Researcher: The target is the heat shock protein HspQ from Alphaproteobacteria: MKIAKFQIGQVVRHRVYSFRGVIFDVDPEFANSDEWYDAIPEDVRPRKDQPFYHLFAENEDTEYVAYVSEQNLLEDKSGEPVRHPQVRQLFKGMKEGIYQPEDDLVN

The starting nanobody, numbered sequentially along its chain, is: EVQLVESGGGLVQPGGSLRLSCAASGFIFNIALMAWYRQAPGKGRELVAGITKRGRTMYADSVKGRFTISRDNAKNTLYLQMNSLRPEDTAVYYCAAFEGTPPHRFTSVDYWGQGTLVTVSS

Predicted complex (target, then binder):
């Protein structure tokens, strides 16, 4: 079992690309297809044997859902809200920089 | 090829119930954020309900307590149980899947069905 560095509701940013997001789910290891994985350029292709995070993500231009390896994420301590429309529908609000889940989270 | 195929729409009286289904193929269903959207005539497409891979749900305020979203990962199928239907629920209902983009892209990779019509009328 891989121990995740980040938690659901935490705001993170990508270490290489200019985007940030709110974690809404986590996989202990890579869980998408080989086809998806092989489409990542080799110079930024992460190891599969680490946690991967589902993000409601944003950059300057748009909002989207992203899937990002742990090795490429950093904590975002800005305190700035994430403007993705679905953040407000899954989370109640932000407390001390961490989005609070809407209801009881069942693992 | 990704396919999302909705079914279960139809004509129903106010106060009635319908169950919508969405059969999915061509992607890994179990990791996707799944959702139902609807579009009434002359209006934009709006979120009705969503469900994460772990089963956490989200609902538009207008449907809370009346609609229940669910998923069957073994069958690659998304459901929407609609109870206590009202005329304002009349819309085309769309199944949507959000797979998540890799970090070098900066756009959504969203999959959409063709929709199923729900008409609530006496």
């Amino acid at each position: 079992m891989k121990i995740a560095k980040f938690q659901i509701g935490q705001v993170v940013r990508h270490r290489v690309y200019s985007f940030r997001g709110v974690i809404f789910d986590v996989d202990p290891e890579f869980a998408n297809s080989d086809e998806w994985y092989d489409a990542i350029p080799e110079d930024v292709r992460p190891r599969k044997d680490q946690p991967f995070y589902h993000l409601f993500a944003e950059n300057e231009d748009t909002e989207y859902v992203a899937y990002v390896s742990e090795q490429n994420l950093l904590e975002d301590k800005s305190g700035e809200p994430v403007r993705h429309p679905q953040v407000r529908q899954l989370f109640k609000g932000m407390k001390e920089g961490i989005y609070q889940p809407e209801d009881d989270l069942v693992n | 090829e990704v396919q999302l195929v909705e079914s279960g729409g139809g004509l129903v009286q106010p106060g009635g119930s319908l169950r919508l289904s969405c059969a999915a193929s061509g992607f890994i269903f179990n990791i996707a954020l799944m959702a139902w959207y609807r579009q009434a005539p002359g209006k934009g497409r709006e979120l009705v309900a969503g469900i994460t891979k772990r089963g956490r749900t989200m609902y538009a305020d207008s449907v809370k307590g009346r609609f229940t979203i669910s998923r069957d990962n073994a069958k690659n199928t998304l459901y929407l149980q609609m109870n206590s239907l009202r005329p304002e629920d009349t819309a085309v209902y769309y199944c949507a899947a959000f797979e998540g983009t890799p970090p070098h892209r900066f756009t959504s990779v969203d999959y959409w069905g063709q929709g199923t019509l729900v008409t609530v009328s006496s």

Modeller: All structures and binding outcomes here are computed, not measured.

Researcher: Does the binder edit T101->Y, in CDR3, give the target a stronger partner than the starting design?

Modeller: No, a far weaker one is predicted. T101 pairs its backbone with those of target V65 and Y67, whereas the tyrosine variant has no reliable placement. A large ring probably cannot fit where the chains run so close.

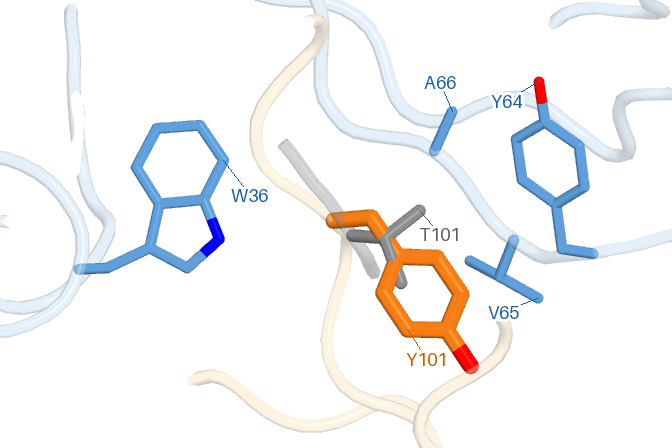
T101->Y beside target W36, Y64 and V65, with the old side chain gray, the new one orange and target residues blue. In every panel, a dashed line is a polar contact in that particular model; only those that persist from model to model count as bonds in the text.

Researcher: Does binding get worse or better with I28->R, T57->L and F106->Y, one in each CDR?

Modeller: Worse, by prediction. Binder position 28 keeps target S33 but loses N32, position 57 stays marginal, and position 106 gives up its packing against target Y17 and Y64. Lost packing may be responsible, but no edit is isolated.

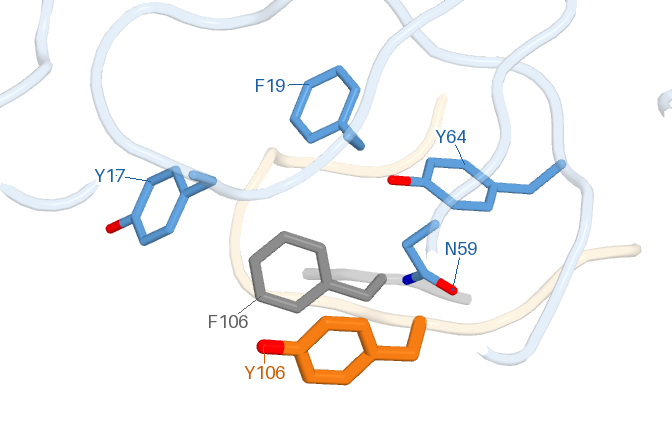
F106->Y with target Y17, F19, N59 and Y64.

Researcher: With I28->Q, R54->T and P102->Y, does the nanobody bind less or more avidly?

Modeller: Less avidly, as modelled. Binder Q28 only grazes target S33, and in CDR2, T54 offers target D25 a hydrogen bond instead of a salt bridge. Binder Y102 leaves target W36 for I40, P41 and V44. Any of these could contribute.

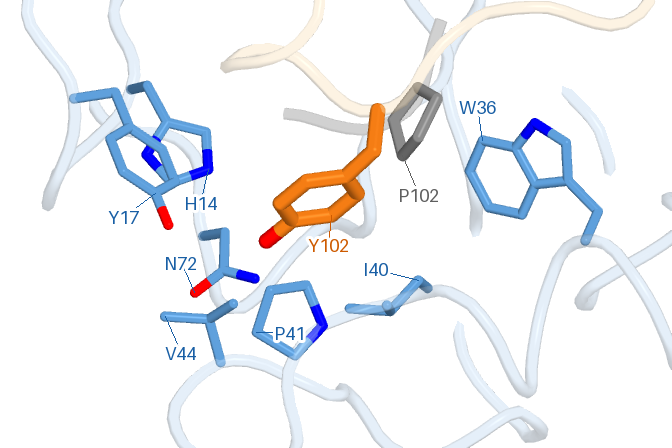
P102->Y with target W36, I40, P41 and V44.

Researcher: How does the combination of R54->V, T101->M and T107->I fare?

Modeller: Far worse in the prediction, with no dependable bound structure. Valine cannot keep the salt bridge to target D25, and methionine may crowd the backbone pairing at target V65. Binder T107 only brushes target Y64 to begin with. Their effects cannot be separated.

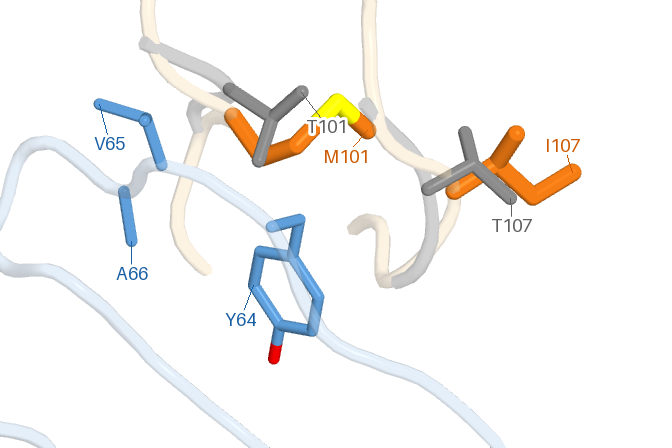
T101->M and T107->I with target Y64, V65 and A66.

Researcher: Does P103->W in CDR3 make a stronger partner?

Modeller: No, a much weaker one is expected. The proline nestles against target H14, Y17 and F19, while the tryptophan variant finds no convincing fit. This aromatic patch seems to suit a compact ring.

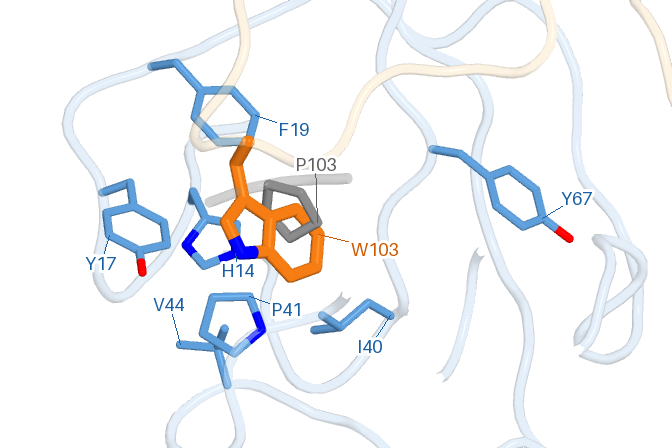
P103->W with target H14, Y17, F19 and I40.

Researcher: Is binding worse or better with F29->S in CDR1?

Modeller: Far better, by prediction, and this becomes the working design. F29 has no stable target contact, and serine only skims target A31, N32 and S33. However, binder N30 now packs against target N32, a contact binder I31 loses, and hydrogen-bonds to target S33. Removing the ring may let the loop settle differently.

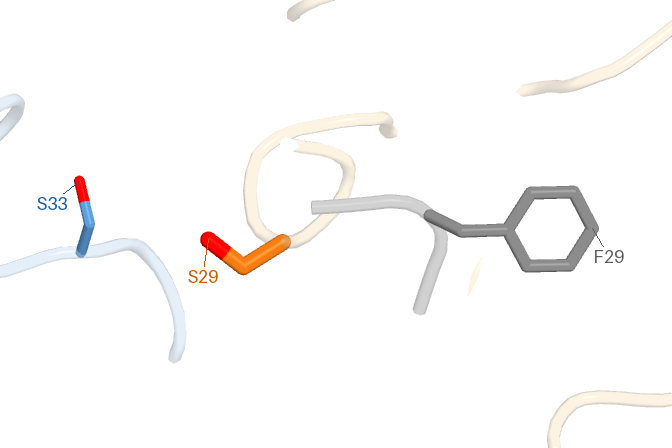
F29->S near target S33, with the old binder laid onto the new pose.

Researcher: Does N30->S, next door, bind less or more avidly than the working design?

Modeller: Much less avidly, as computed. N30 rests against target N32 and W36 and hydrogen-bonds to S33, while serine hardly reaches them. In this setting, the longer amide appears to support the loop's grip.

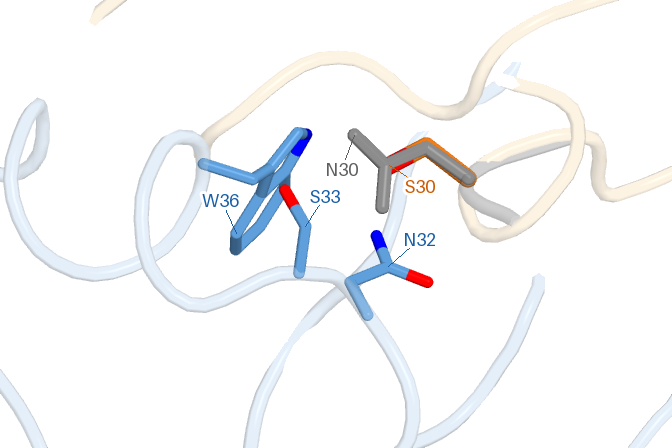
N30->S with target N32, S33 and W36.

Researcher: How does R54->D fare?

Modeller: It is predicted to fare worse. The backbone hydrogen bond to target D25 survives, but a negative charge now sits beside that acid, and binder K53 loses its hydrogen bonds to target A31 and N32. Repulsion is a plausible cause.

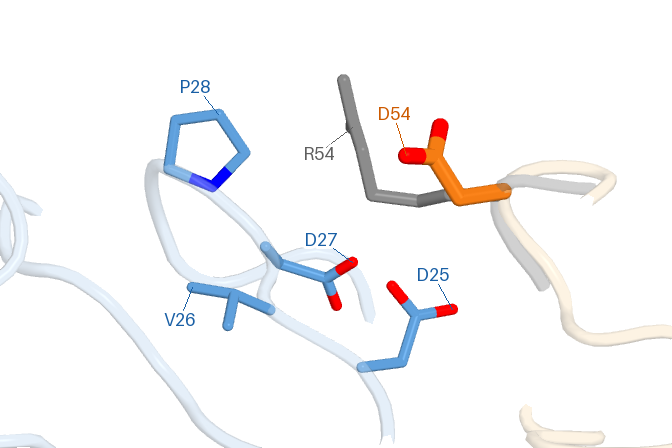
R54->D with target D25, V26, D27 and P28.

Researcher: Does G100->W in CDR3 give the target a stronger partner?

Modeller: No, a far weaker one, as modelled. Glycine's backbone hydrogen bond to target W36 gives way to contacts with target N32, H54 and Y67, and binder N30 loses its hold on target N32 and S33. The bulky indole seems to displace more than it contributes.

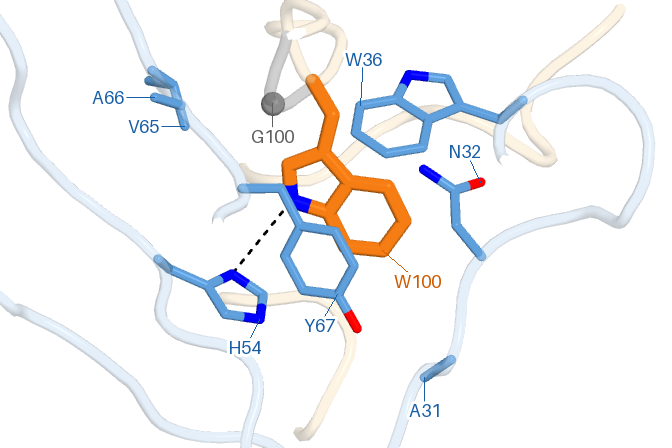
G100->W with target N32, W36, H54 and Y67.

Researcher: Does binding get worse or better with T52->R, K53->N and S108->L?

Modeller: Far worse, by prediction, and no trustworthy complex emerges. In the working design, T52 lies against target F24 and D25, K53 forms a salt bridge with target D27, and S108 hydrogen-bonds to the backbone of target V65. Crowding or lost polar bonds could each matter.

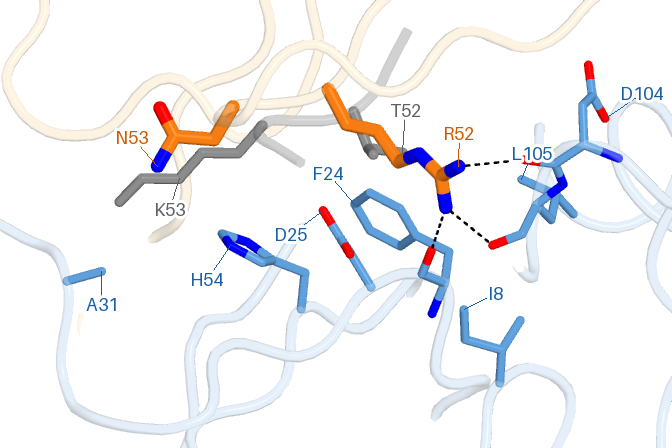
T52->R and K53->N with target F24, D25, A31 and H54.

Researcher: Does the CDR3 variant E99->H bind less or more avidly?

Modeller: Less avidly, as computed. Glutamate only brushes target W36 and V65, and histidine just V65. Binder K53 gains packing against target D27 but loses its hydrogen bond to N32. These small shifts do not clearly explain the result.

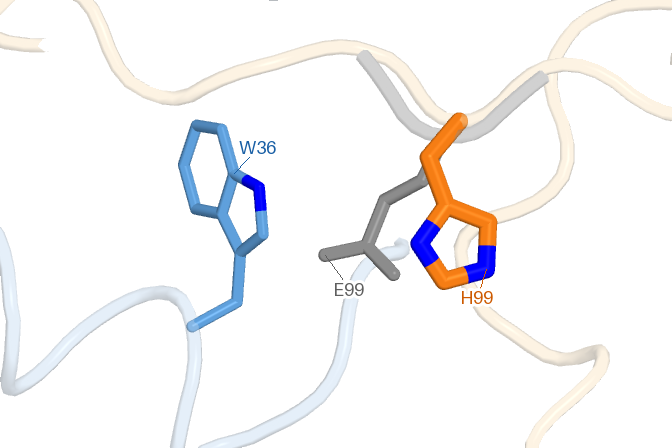
E99->H near target W36.

Researcher: How do S29->Y, A32->Y and K53->F fare together?

Modeller: Far worse in the prediction, without a settled binding position. Bulk returns to binder position 29, a large ring replaces the alanine lying against target H54, and the lysine pairing with target D27 disappears. No single cause can be picked out.

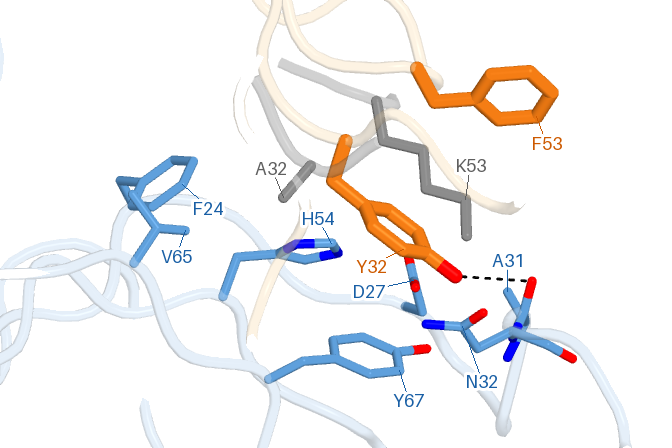
A32->Y and K53->F with target F24, D27, N32 and H54.

Researcher: Do N30->R, K53->L and R54->S make a stronger partner?

Modeller: No, a far weaker one is expected. Binder R30 trades hydrogen bonds with target S33 for a salt bridge with E35, and binder S54 hydrogen-bonds to target D25. Leucine loses lysine's bonds to target D25, D27, A31 and N32. The new bridge apparently cannot cover the losses.

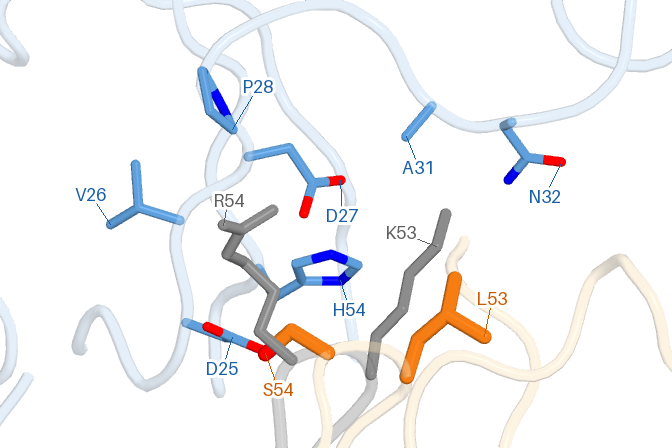
K53->L and R54->S with target D25, D27, A31 and N32.

Researcher: Is binding worse or better when N30->R and K53->L come with H104->N instead?

Modeller: Predicted binding is far worse than the working design's. Binder R30 and L53 scarcely meet the target, while N104 in CDR3 keeps target Y17 and P41 but loses I40. The shared pair is suspect, though not isolated.

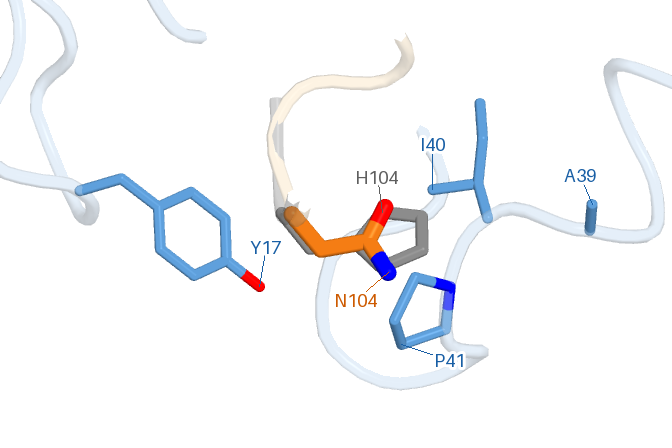
H104->N with target Y17, I40 and P41.

Researcher: With K53->L, F106->P and T107->S, does it bind less or more avidly?

Modeller: Less avidly, as modelled. Leucine again forfeits lysine's polar network. Proline keeps target Y64 but loses Y17, F19 and a backbone hydrogen bond to T62, while binder position 107 remains peripheral. This step alone cannot assign the cost.

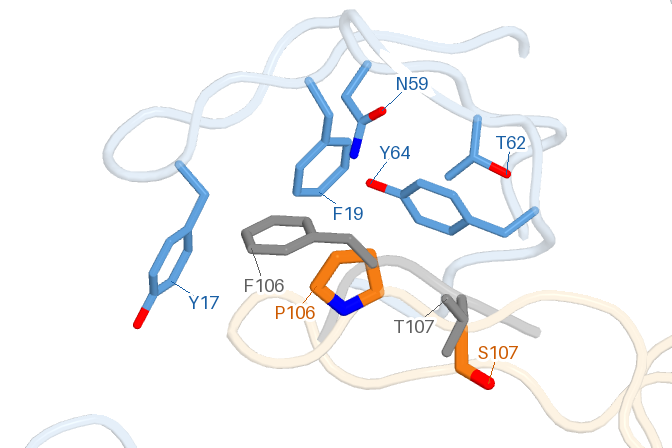
F106->P and T107->S with target Y17, F19, T62 and Y64.

Researcher: How does F106->P fare alone?

Modeller: It is predicted to fare better, and joins F29->S in the working design. Proline gives up target Y17 and F19 but retains Y64 and the backbone bond to T62. Contacts do not explain the gain, though a stiffer loop might. The previous step's loss therefore probably comes from K53->L or T107->S.

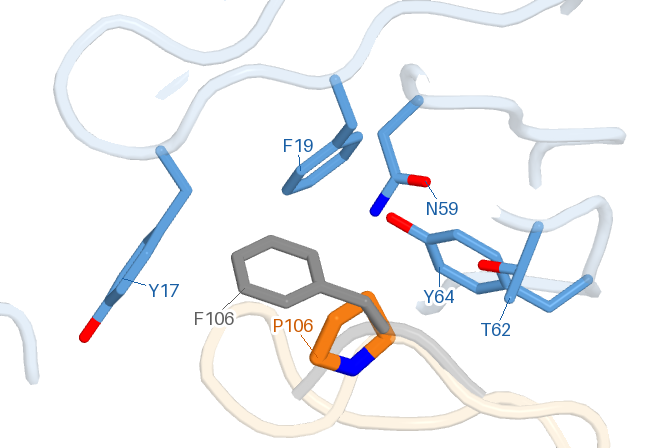
F106->P with target Y17, F19, T62 and Y64.

Researcher: Does P102->W give the target a stronger partner?

Modeller: No, a weaker one is predicted. Tryptophan keeps target W36 and adds I40 and P41, while binder H104 loses target P41 and gains a hydrogen bond to Y17. Proline's control of loop shape may matter more than extra surface.

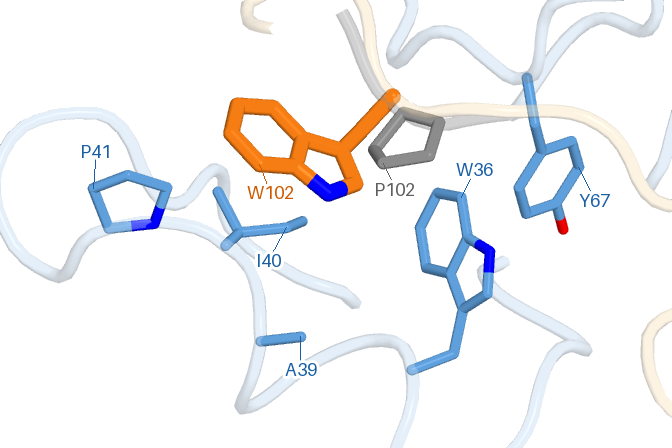
P102->W with target W36, I40 and P41.

Researcher: Does binding get worse or better with N30->S, G100->A and H104->N?

Modeller: Better, by prediction, so all three are kept. Binder A100 preserves the backbone bond to target W36 and adds packing against V65. Binder S30 loosens its contacts, but S29 takes over the bond to target S33's backbone. Likewise, binder P103 picks up target I40 as N104 releases it. Binder K53 loses its salt bridge, and T101 part of its backbone bonding. Compensation by neighbours may explain why N30->S is tolerated here, but no edit earns sole credit.

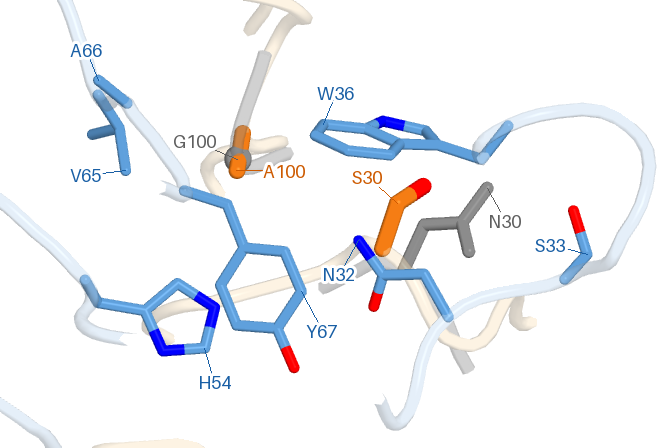
G100->A and N30->S with target N32, S33, W36 and V65.

Researcher: Which design is best overall?

Modeller: The one carrying F29->S, N30->S, G100->A, H104->N and F106->P, predicted to bind far better than the start, with a confidently modelled interface: EVQLVESGGGLVQPGGSLRLSCAASGFISSIALMAWYRQAPGKGRELVAGITKRGRTMYADSVKGRFTISRDNAKNTLYLQMNSLRPEDTAVYYCAAFEATPPNRPTSVDYWGQGTLVTVSS

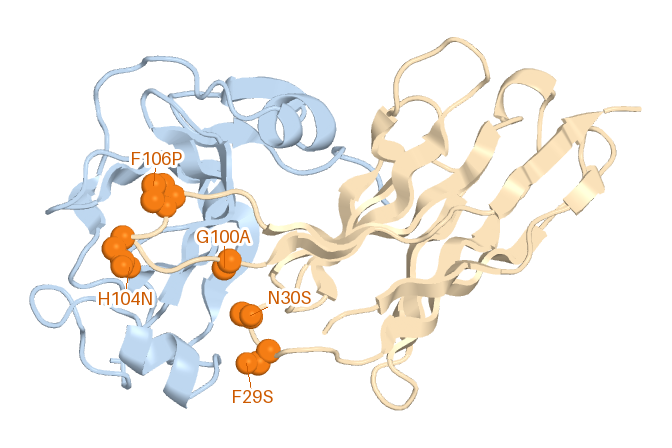
The whole final complex, with the target pale blue, the binder pale orange and side chains that differ from the start as orange spheres.

Researcher: What does this target want from a binder?

Modeller: In CDR2, the predictions favor T52, K53 and R54, a small polar residue and positive side chains facing the target's acidic D25 and D27. Binder A32, L33, L47 and M58 supply nonpolar packing across target F24, F56 and L90.

In CDR3, they favor compact residues: A100 and T101 against target V65, P102 on target W36, P103 on target Y17 and F19, and P106 on target Y64. In CDR1, they favor a small polar residue at 29, with serine at 30 succeeding only in combination.

They disfavor an acid at binder position 54, large aromatics at 100 through 103, and every tested combination that replaces K53. Added bulk here can create contacts while still weakening predicted binding.